# Designing a minibinder for a Desulfovibrio AIG2-like domain

How does a small helical protein settle onto a surface where oily side chains lie among charges of both signs? Covering a leucine or a tryptophan can release ordered water, but covering a charge costs energy unless a partner is supplied. That was the problem posed by this site on the gamma-glutamylcyclotransferase AIG2-like domain-containing protein from Desulfovibrio. All the structures and outcomes that follow came from computation, with no experiment behind them.

The target sequence: MMREPLLKVYGHVYPISDAFYADLDAACADALADDADEPVLCREGDMARVSFEGVYFPVDDVLAALARHLRPEHQGKLDVLDLENWRLTRHLFDQGRIRSSSAPLNNVLDYSGH

The starting binder, 76 residues long: GLIGRFSSEILNIFSEEELQSILDIIEKYGLNEESFRQFKSSSDAWDFVEEKLAENNGISEEDADLAFIIGIDLFR

Folding the sequences together gives this model.
């Protein structure tokens, strides 16, 4: 019976440093996840991973933190699944920069075509 | 094959290798066109994804959501 989240965000960045992670952690602080007990950001060795499902994620603050730290050796992405507007946006980390691309998602199962 | 059915926008986001990996996940968990045709709403589809997460230790939420999204897009 649980209502499906309107926003899902999945990402990772490698390699991570303590300063980089701390800035990402601060940027994620205002996230409003459906499950408050699940961490939005975690560290897996040299990789930071974002996993969020809920109503609000501070995408711009996270992208700003990434822009401050990204260098050419970094790899990763941040995917934003906007299920209110049925759109996927990928923020790819490439050559120390963020390259963003967007695509509509198939909403044939959602009859809110108003 | 199936890769050729995706929109240019999807192909701009995902590499062909990444899309094939997602299709392999769909197949690994026994999903096919008939599976996706059974869903009557987005809620039913996401409930199914949650059940697969509960049944399978090796699938992440991200991979399950991608399998759902790509499966709907492909088999609509």

In the starting model, binder I13 and F14 lay against target L88 and R90, and binder E18 formed a salt bridge with that arginine. Helix 4 of the binder brought S42 to target W86, and W46 to target K8 and L83. From helix 5, E62 and D65 paired with target K77 and K8, while I69 covered target L81. Each round edited the best design so far, the current lead, and was judged against it.

## The target's strands and the edge near L109

Round 1 changed E to V at position 9, E to M at position 61 and D to E at position 65, and the design ranked far lower. Binder E9 had rested on target A103 and P104, E61 had sat near target acids, and D65 had bonded to target K8 and Y10. The model could no longer place the binder reliably, so no single edit could be blamed.

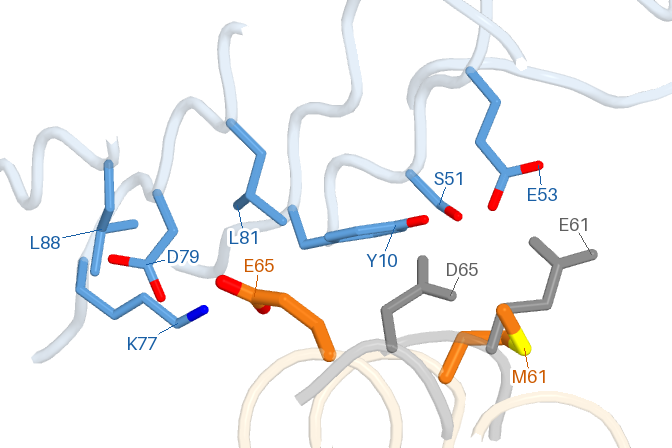
D to E at position 65 and E to M at position 61 near target Y10, E53 and K77, with old side chains gray, new ones orange and target residues blue. Each close-up shows one of several predicted models, with close polar atoms joined by dashes; the description keeps to bonds found in a majority of the models.

Round 2 changed S to N at position 42, which was predicted to weaken binding. The serine had lain against target W86, whereas the asparagine met target L109. Binder F39 lost its own contact with L109, and binder I72 lost a backbone hydrogen bond to target N106. In this setting, the larger side chain seemed to disrupt its neighbors.

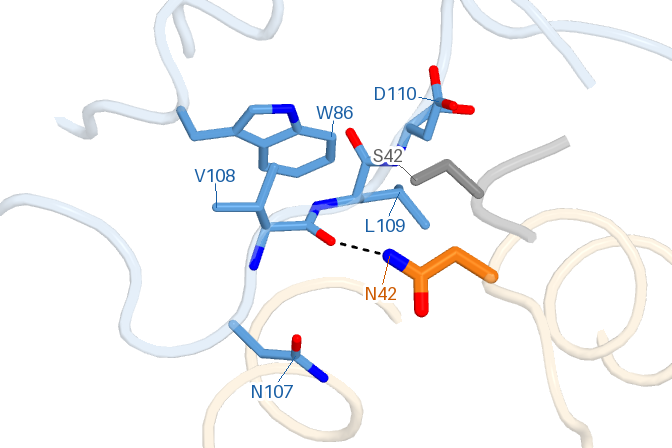
S to N at position 42, with target W86, L109 and D110.

Round 3 combined E to V at position 9, E to D at position 18 and R to V at position 76. By the model, the result was much less likely to bind. Binder V9 kept target A103 but lost P104, D18 still paired with target R90, and V76 still touched target V108. Binder N12's hydrogen bond to target S101 also disappeared. These modest differences did not readily explain so large a fall.

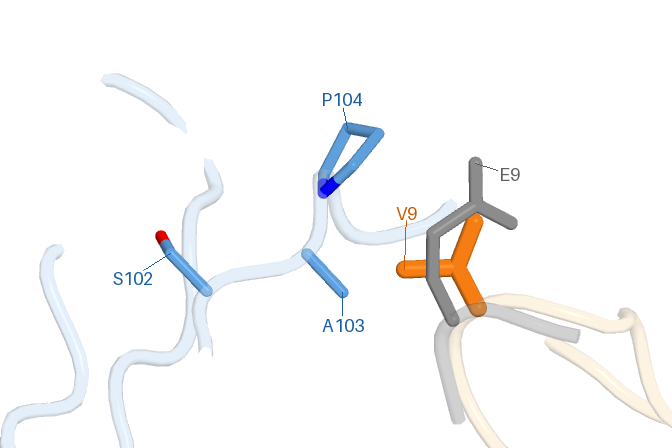
E to V at position 9, with target S102, A103 and P104.

In round 4, E to D at position 62 sent the design far down the ranking. The shorter acid stayed against target Y10 but traded a salt bridge with target K77 for one with R49. Elsewhere, the hydrogen bonds from binder N12 and I72 were lost. Glutamate's extra reach may have helped seat the whole binder.

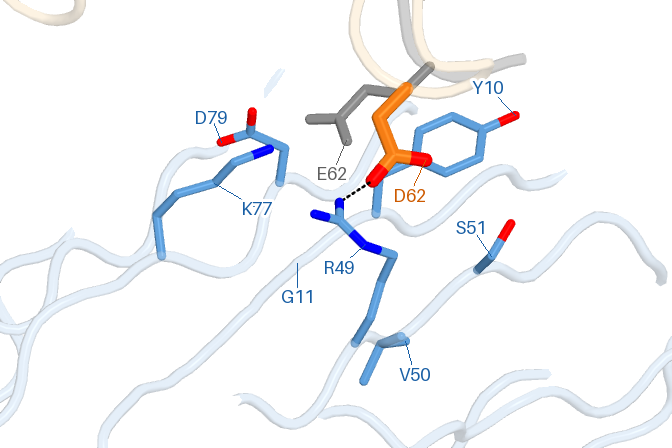
E to D at position 62, with target Y10, R49 and K77.

Round 5, I to F at position 13, was predicted to weaken binding sharply. The isoleucine had nestled among target L88, R90, S101, S102 and A103, its backbone hydrogen-bonded to R90. With phenylalanine, no dependable arrangement of the complex emerged. A broad, rigid ring was probably too much for that space.

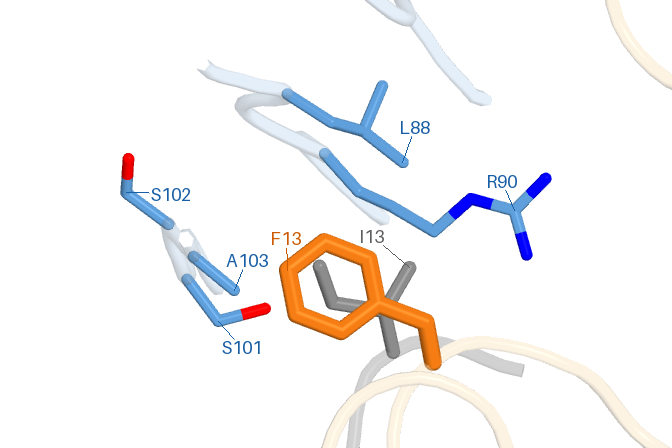
I to F at position 13, with target L88, R90 and S101 to A103.

Round 6 brought I to A at position 10, F to L at position 14 and E to N at position 62, and ranked much lower. Binder I10 had only grazed the target, but F14 had covered target L88 and R90, and E62 had paired with target K77. Hydrophobic bulk and a charge went together, and the binder's placement became too uncertain to separate their effects.

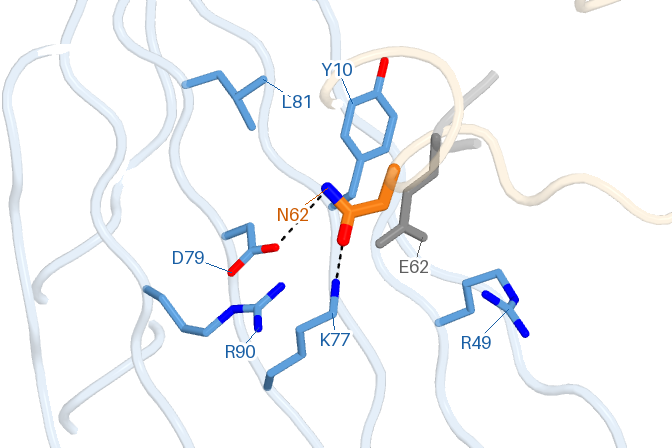
E to N at position 62, with target Y10, K77 and D79.

## The binder's middle loop and helices 4 and 5

Round 7 changed F to H at position 39. This design ranked higher and became the current lead. The phenylalanine had leaned on target L109, yet the histidine made no lasting target contact. The binder shifted, bringing its R5 to target L109 and D110 and its F6 to target V108, while binder E9, W46 and I69 each gave up some packing. Any benefit appeared to be indirect.

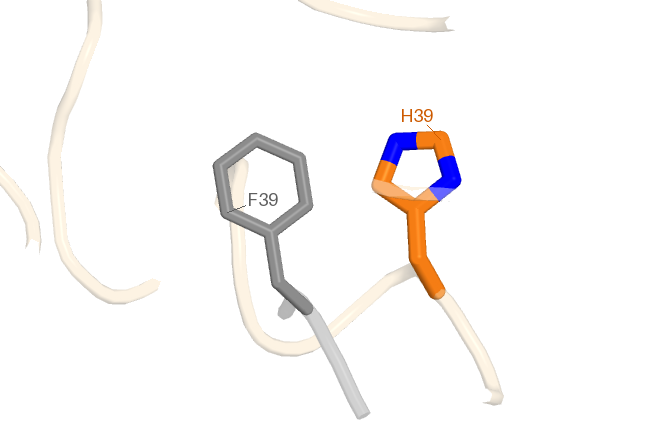
F to H at position 39, with the old binder laid onto the new pose and no target residue close enough to draw.

Round 8 made three edits: S to T at position 41, S to R at position 43 and L to Y at position 66. Together they were predicted to strengthen binding, and all were carried forward. Neither serine had engaged the target steadily. Now binder T41 brushed target D110, and R43 formed a salt bridge with target E4. Where the leucine had just reached target L81, Y66 lay against target Y10 and D79 and hydrogen-bonded to K77 and D79. Tyrosine suits such mixed ground, offering a ring for packing and a hydroxyl for polar partners.

The binder moved again, giving up the new R5 and F6 contacts, while its W46 gained target L81 and L105 and its E61 paired with target K8. The credit belonged to the three edits jointly.

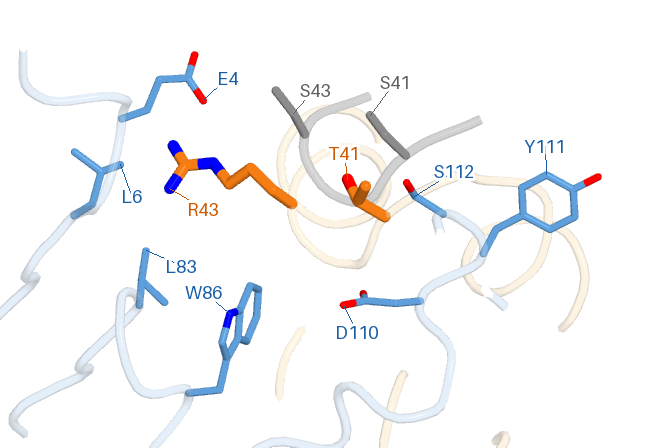
S to R at position 43 and S to T at position 41 near target E4, W86 and D110, with the old binder laid onto the new pose.

## Around target R90, A103 and L81

With E to Y at position 18, round 9 gave a design less likely to bind, by the model. The salt bridge to target R90 vanished, and the tyrosine found no steady partner. Farther off, binder Y66 lost its contact with target Y10 and its bond to K77. An acid seemed the better match for this arginine.

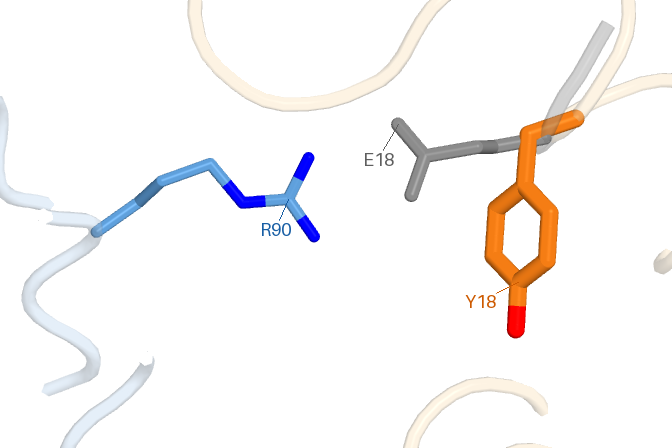
E to Y at position 18, with target R90.

Round 10 tried I to N at position 13, and it ranked lower. The asparagine kept the backbone bond to target R90 and added a hydrogen bond to target S101, but the isoleucine's packing was gone. Taken with the phenylalanine result, this suggested a need for a nonpolar side chain of moderate size.

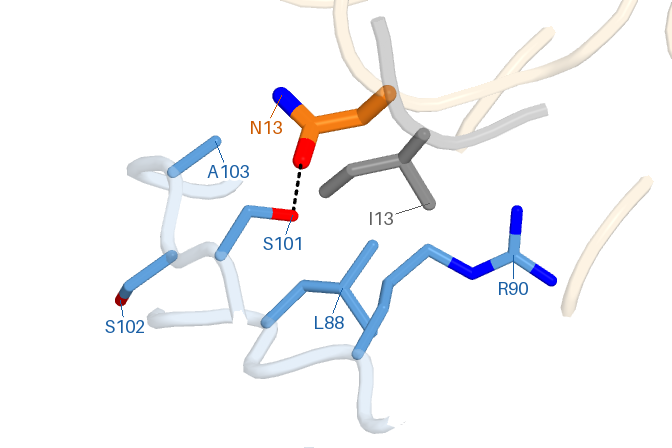
I to N at position 13, with target L88, R90 and S101.

In round 11, E to K at position 9 left predicted binding about the same. The lysine rested on target A103, as the glutamate had, and added hydrogen bonds to target N106 and the backbone of P104. Perhaps the carbon stem that both residues share mattered more than the charge. The edit was not kept.

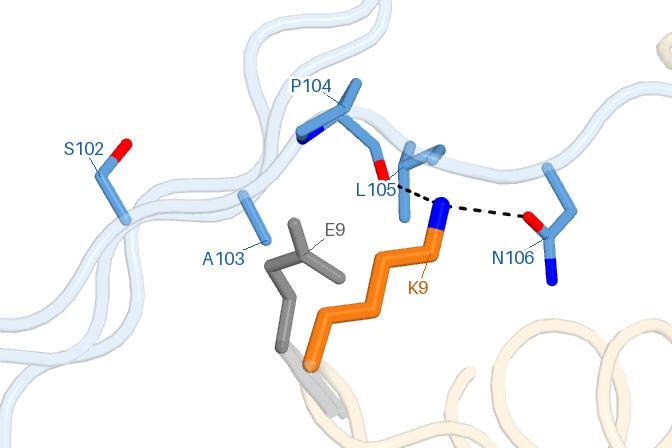
E to K at position 9, with target A103, P104 and N106.

Round 12 changed I to R at position 69, and predicted binding weakened greatly. The isoleucine had sat against target L81 and L105. The arginine touched target L83 and paired with E4, but also approached the positive K8. The binder shifted, and its W46 lost target L81, L83 and L105. One salt bridge apparently could not repay the disruption of a hydrophobic cluster.

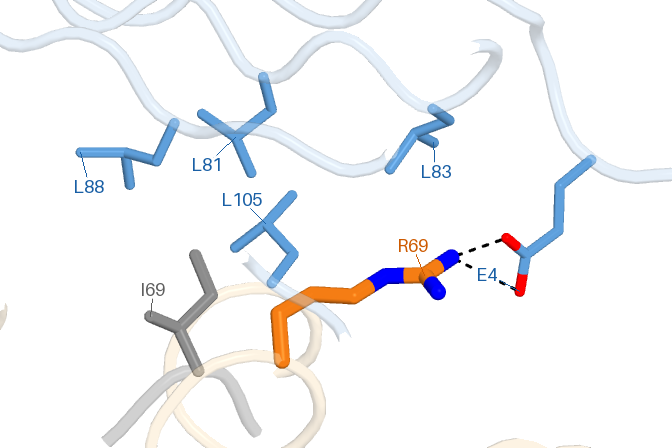
I to R at position 69, with target E4, L81, L83 and L105.

## The periphery and the target's C-terminal stretch

Round 13, H to L at position 39, ranked below the current lead. Both side chains only skimmed target L109, so local contacts explained little. Binder W46, however, exchanged target L81, W86 and L105 for E4 and K8. As in round 7, position 39 seemed to act through other residues.

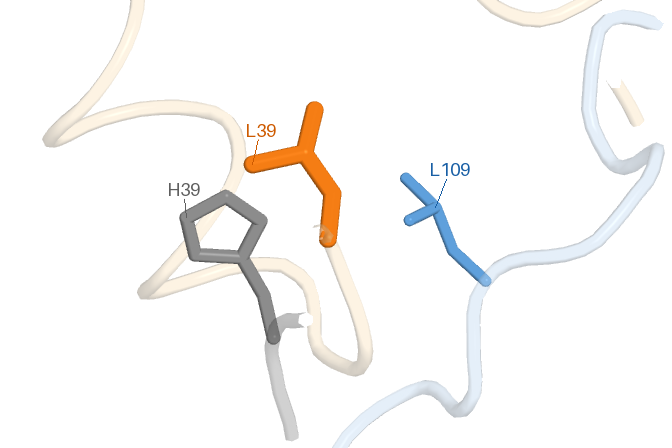
H to L at position 39, with target L109.

Round 14 joined F to Y at position 14, K to R at position 40 and I to G at position 72, a set predicted to weaken binding. Binder Y14 preserved the contacts with target L88 and R90, while R40 lost the lysine's faint touch on target Y111. Glycine removed the side chain that had met target N106 and L109, and may also have loosened helix 5. Binder W46 again lost target L81 and L105, though which edit was responsible remained open.

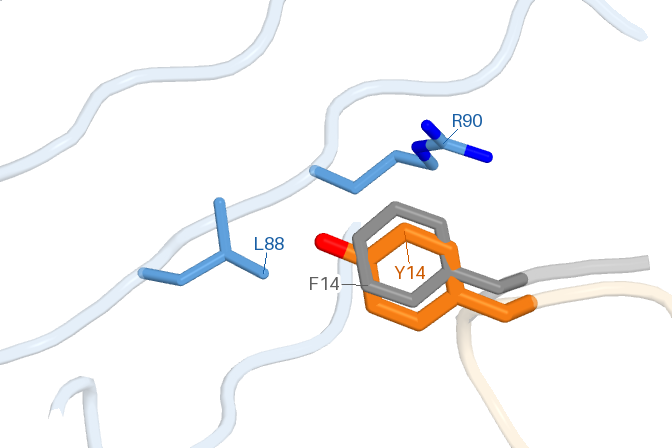
F to Y at position 14, with target L88 and R90.

Round 15 changed E to N at position 61, and the ranking hardly moved. The glutamate had been attracted to target K8 but lay near the like-charged E53. The neutral amide gave up both interactions, which may have cancelled out. The current lead kept its glutamate.

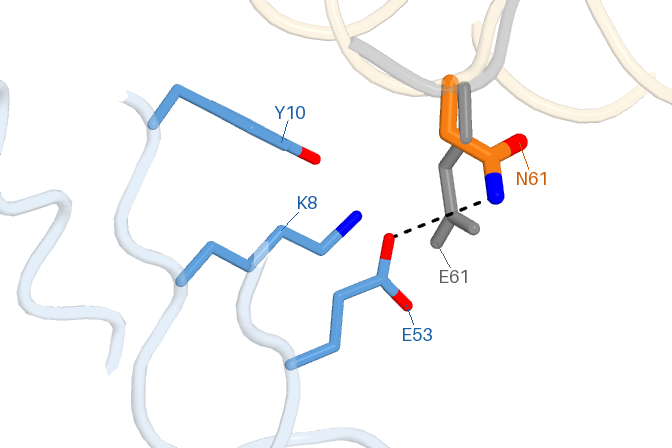
E to N at position 61, with target K8, Y10 and E53.

Round 16 returned to S to N at position 42. By the model, this design was more likely to bind, and it became the current lead. The asparagine retained the serine's contact with target W86 and its backbone bond to target D110, while adding packing against N106 and D110 and another hydrogen bond to D110. Binder R43 gained bonds to the backbone of target P5 and L83.

Why had the same edit ranked lower in round 2? The binder had since shifted, and position 42 was already bonded to target D110. The amide plausibly now had a partner within reach.

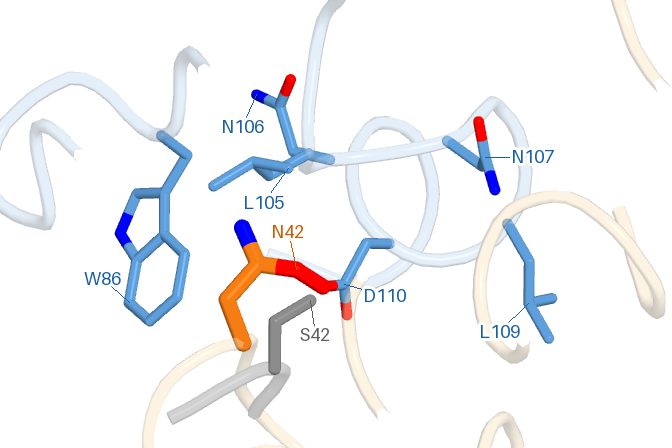
S to N at position 42, with target W86, N106 and D110.

In round 17, I to L at position 72 made no clear difference to predicted binding and was not retained. The isoleucine had touched target N107. The leucine reached target L105, N106 and Y111, with backbone bonds to the last two, while binder N42 lost its contact with N106. A longer list of contacts did not bring a higher rank.

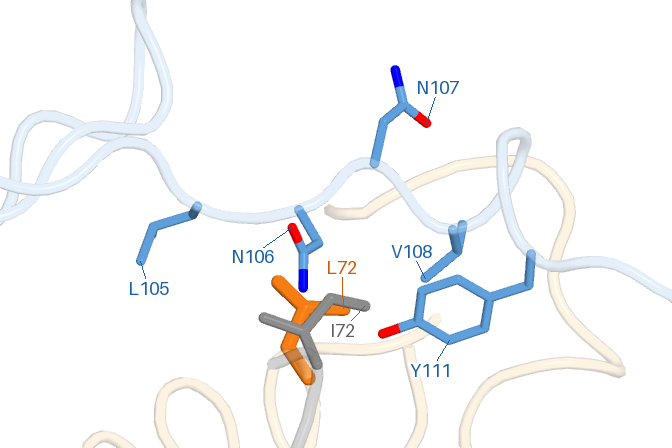
I to L at position 72, with target L105, N106, N107 and Y111.

## Behind the contact surface

Round 18 changed I to Y at position 22, A to V at position 54 and N to G at position 57, and ranked about level with the current lead. None of these positions held a steady target contact before or after, which fitted the flat result. The edits were left behind.

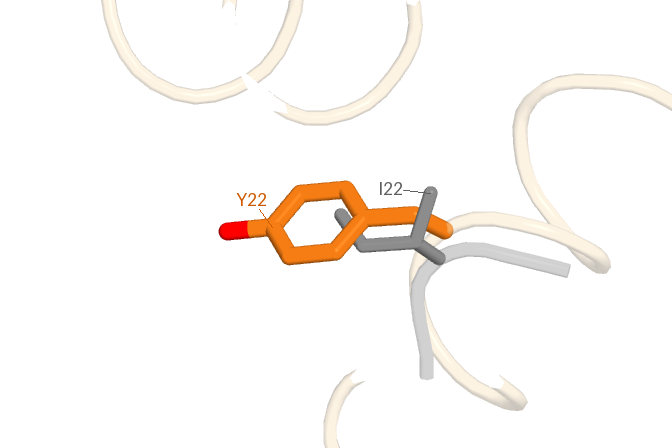
I to Y at position 22, with no target residue close enough to draw.

Round 19, L to T at position 19, was predicted to weaken binding. Neither residue engaged the target, yet the binder shifted, its I13 losing the backbone bond to target R90 and its R43 the one to target P5. The leucine may have supported the binder's own fold, a job for which a small polar residue is less suited.

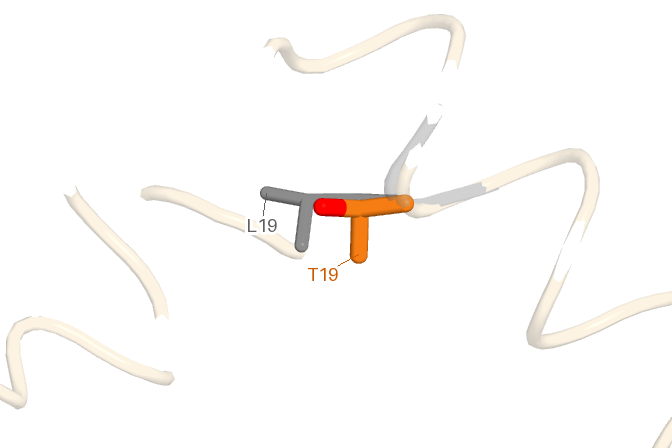
L to T at position 19, with no target residue close enough to draw.

## What this target asks of a binder

The best design overall came from round 16, carrying H39, T41, N42, R43 and Y66. It ranked far above the start, and its interface was predicted with confidence.

The final binder: GLIGRFSSEILNIFSEEELQSILDIIEKYGLNEESFRQHKTNRDAWDFVEEKLAENNGISEEDADYAFIIGIDLFR

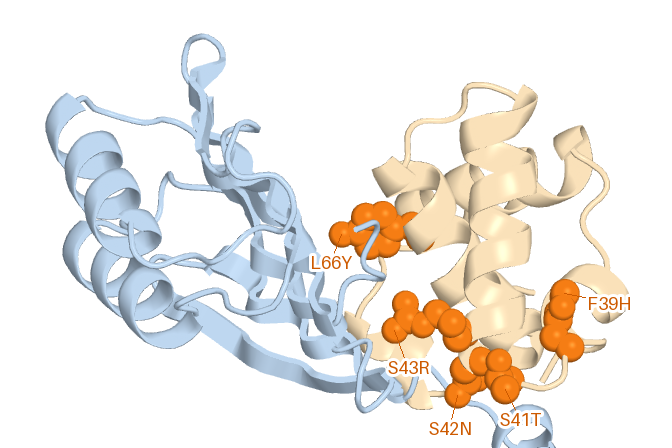
The final complex, with the target pale blue, the binder pale orange and side chains that differ from the start as orange spheres.

The predictions favored two hydrophobic anchors. One was a medium-sized aliphatic residue at binder position 13, beside F14, against target L88 and R90. The other was binder I69 with W46, covering target L81 and its neighbors.

Around those anchors, they favored well-placed polar groups: an acid at binder position 18 for target R90, and glutamate's length at position 62. Binder D65, never edited alone, stayed bonded to target K8 and Y10. Binder R43 by target E4 and Y66 by target K77 and D79 were favored as a set with T41. Asparagine at position 42 helped in the setting where it could reach target D110, and histidine was preferred at position 39 for reasons that stayed unclear.

The predictions argued against an aromatic ring or an amide at binder position 13, arginine at 69, a shortened acid at 62, and threonine in place of L19. Positions 9, 61 and 72 each tolerated an alternative, but extra contacts at these edges did not raise the rank.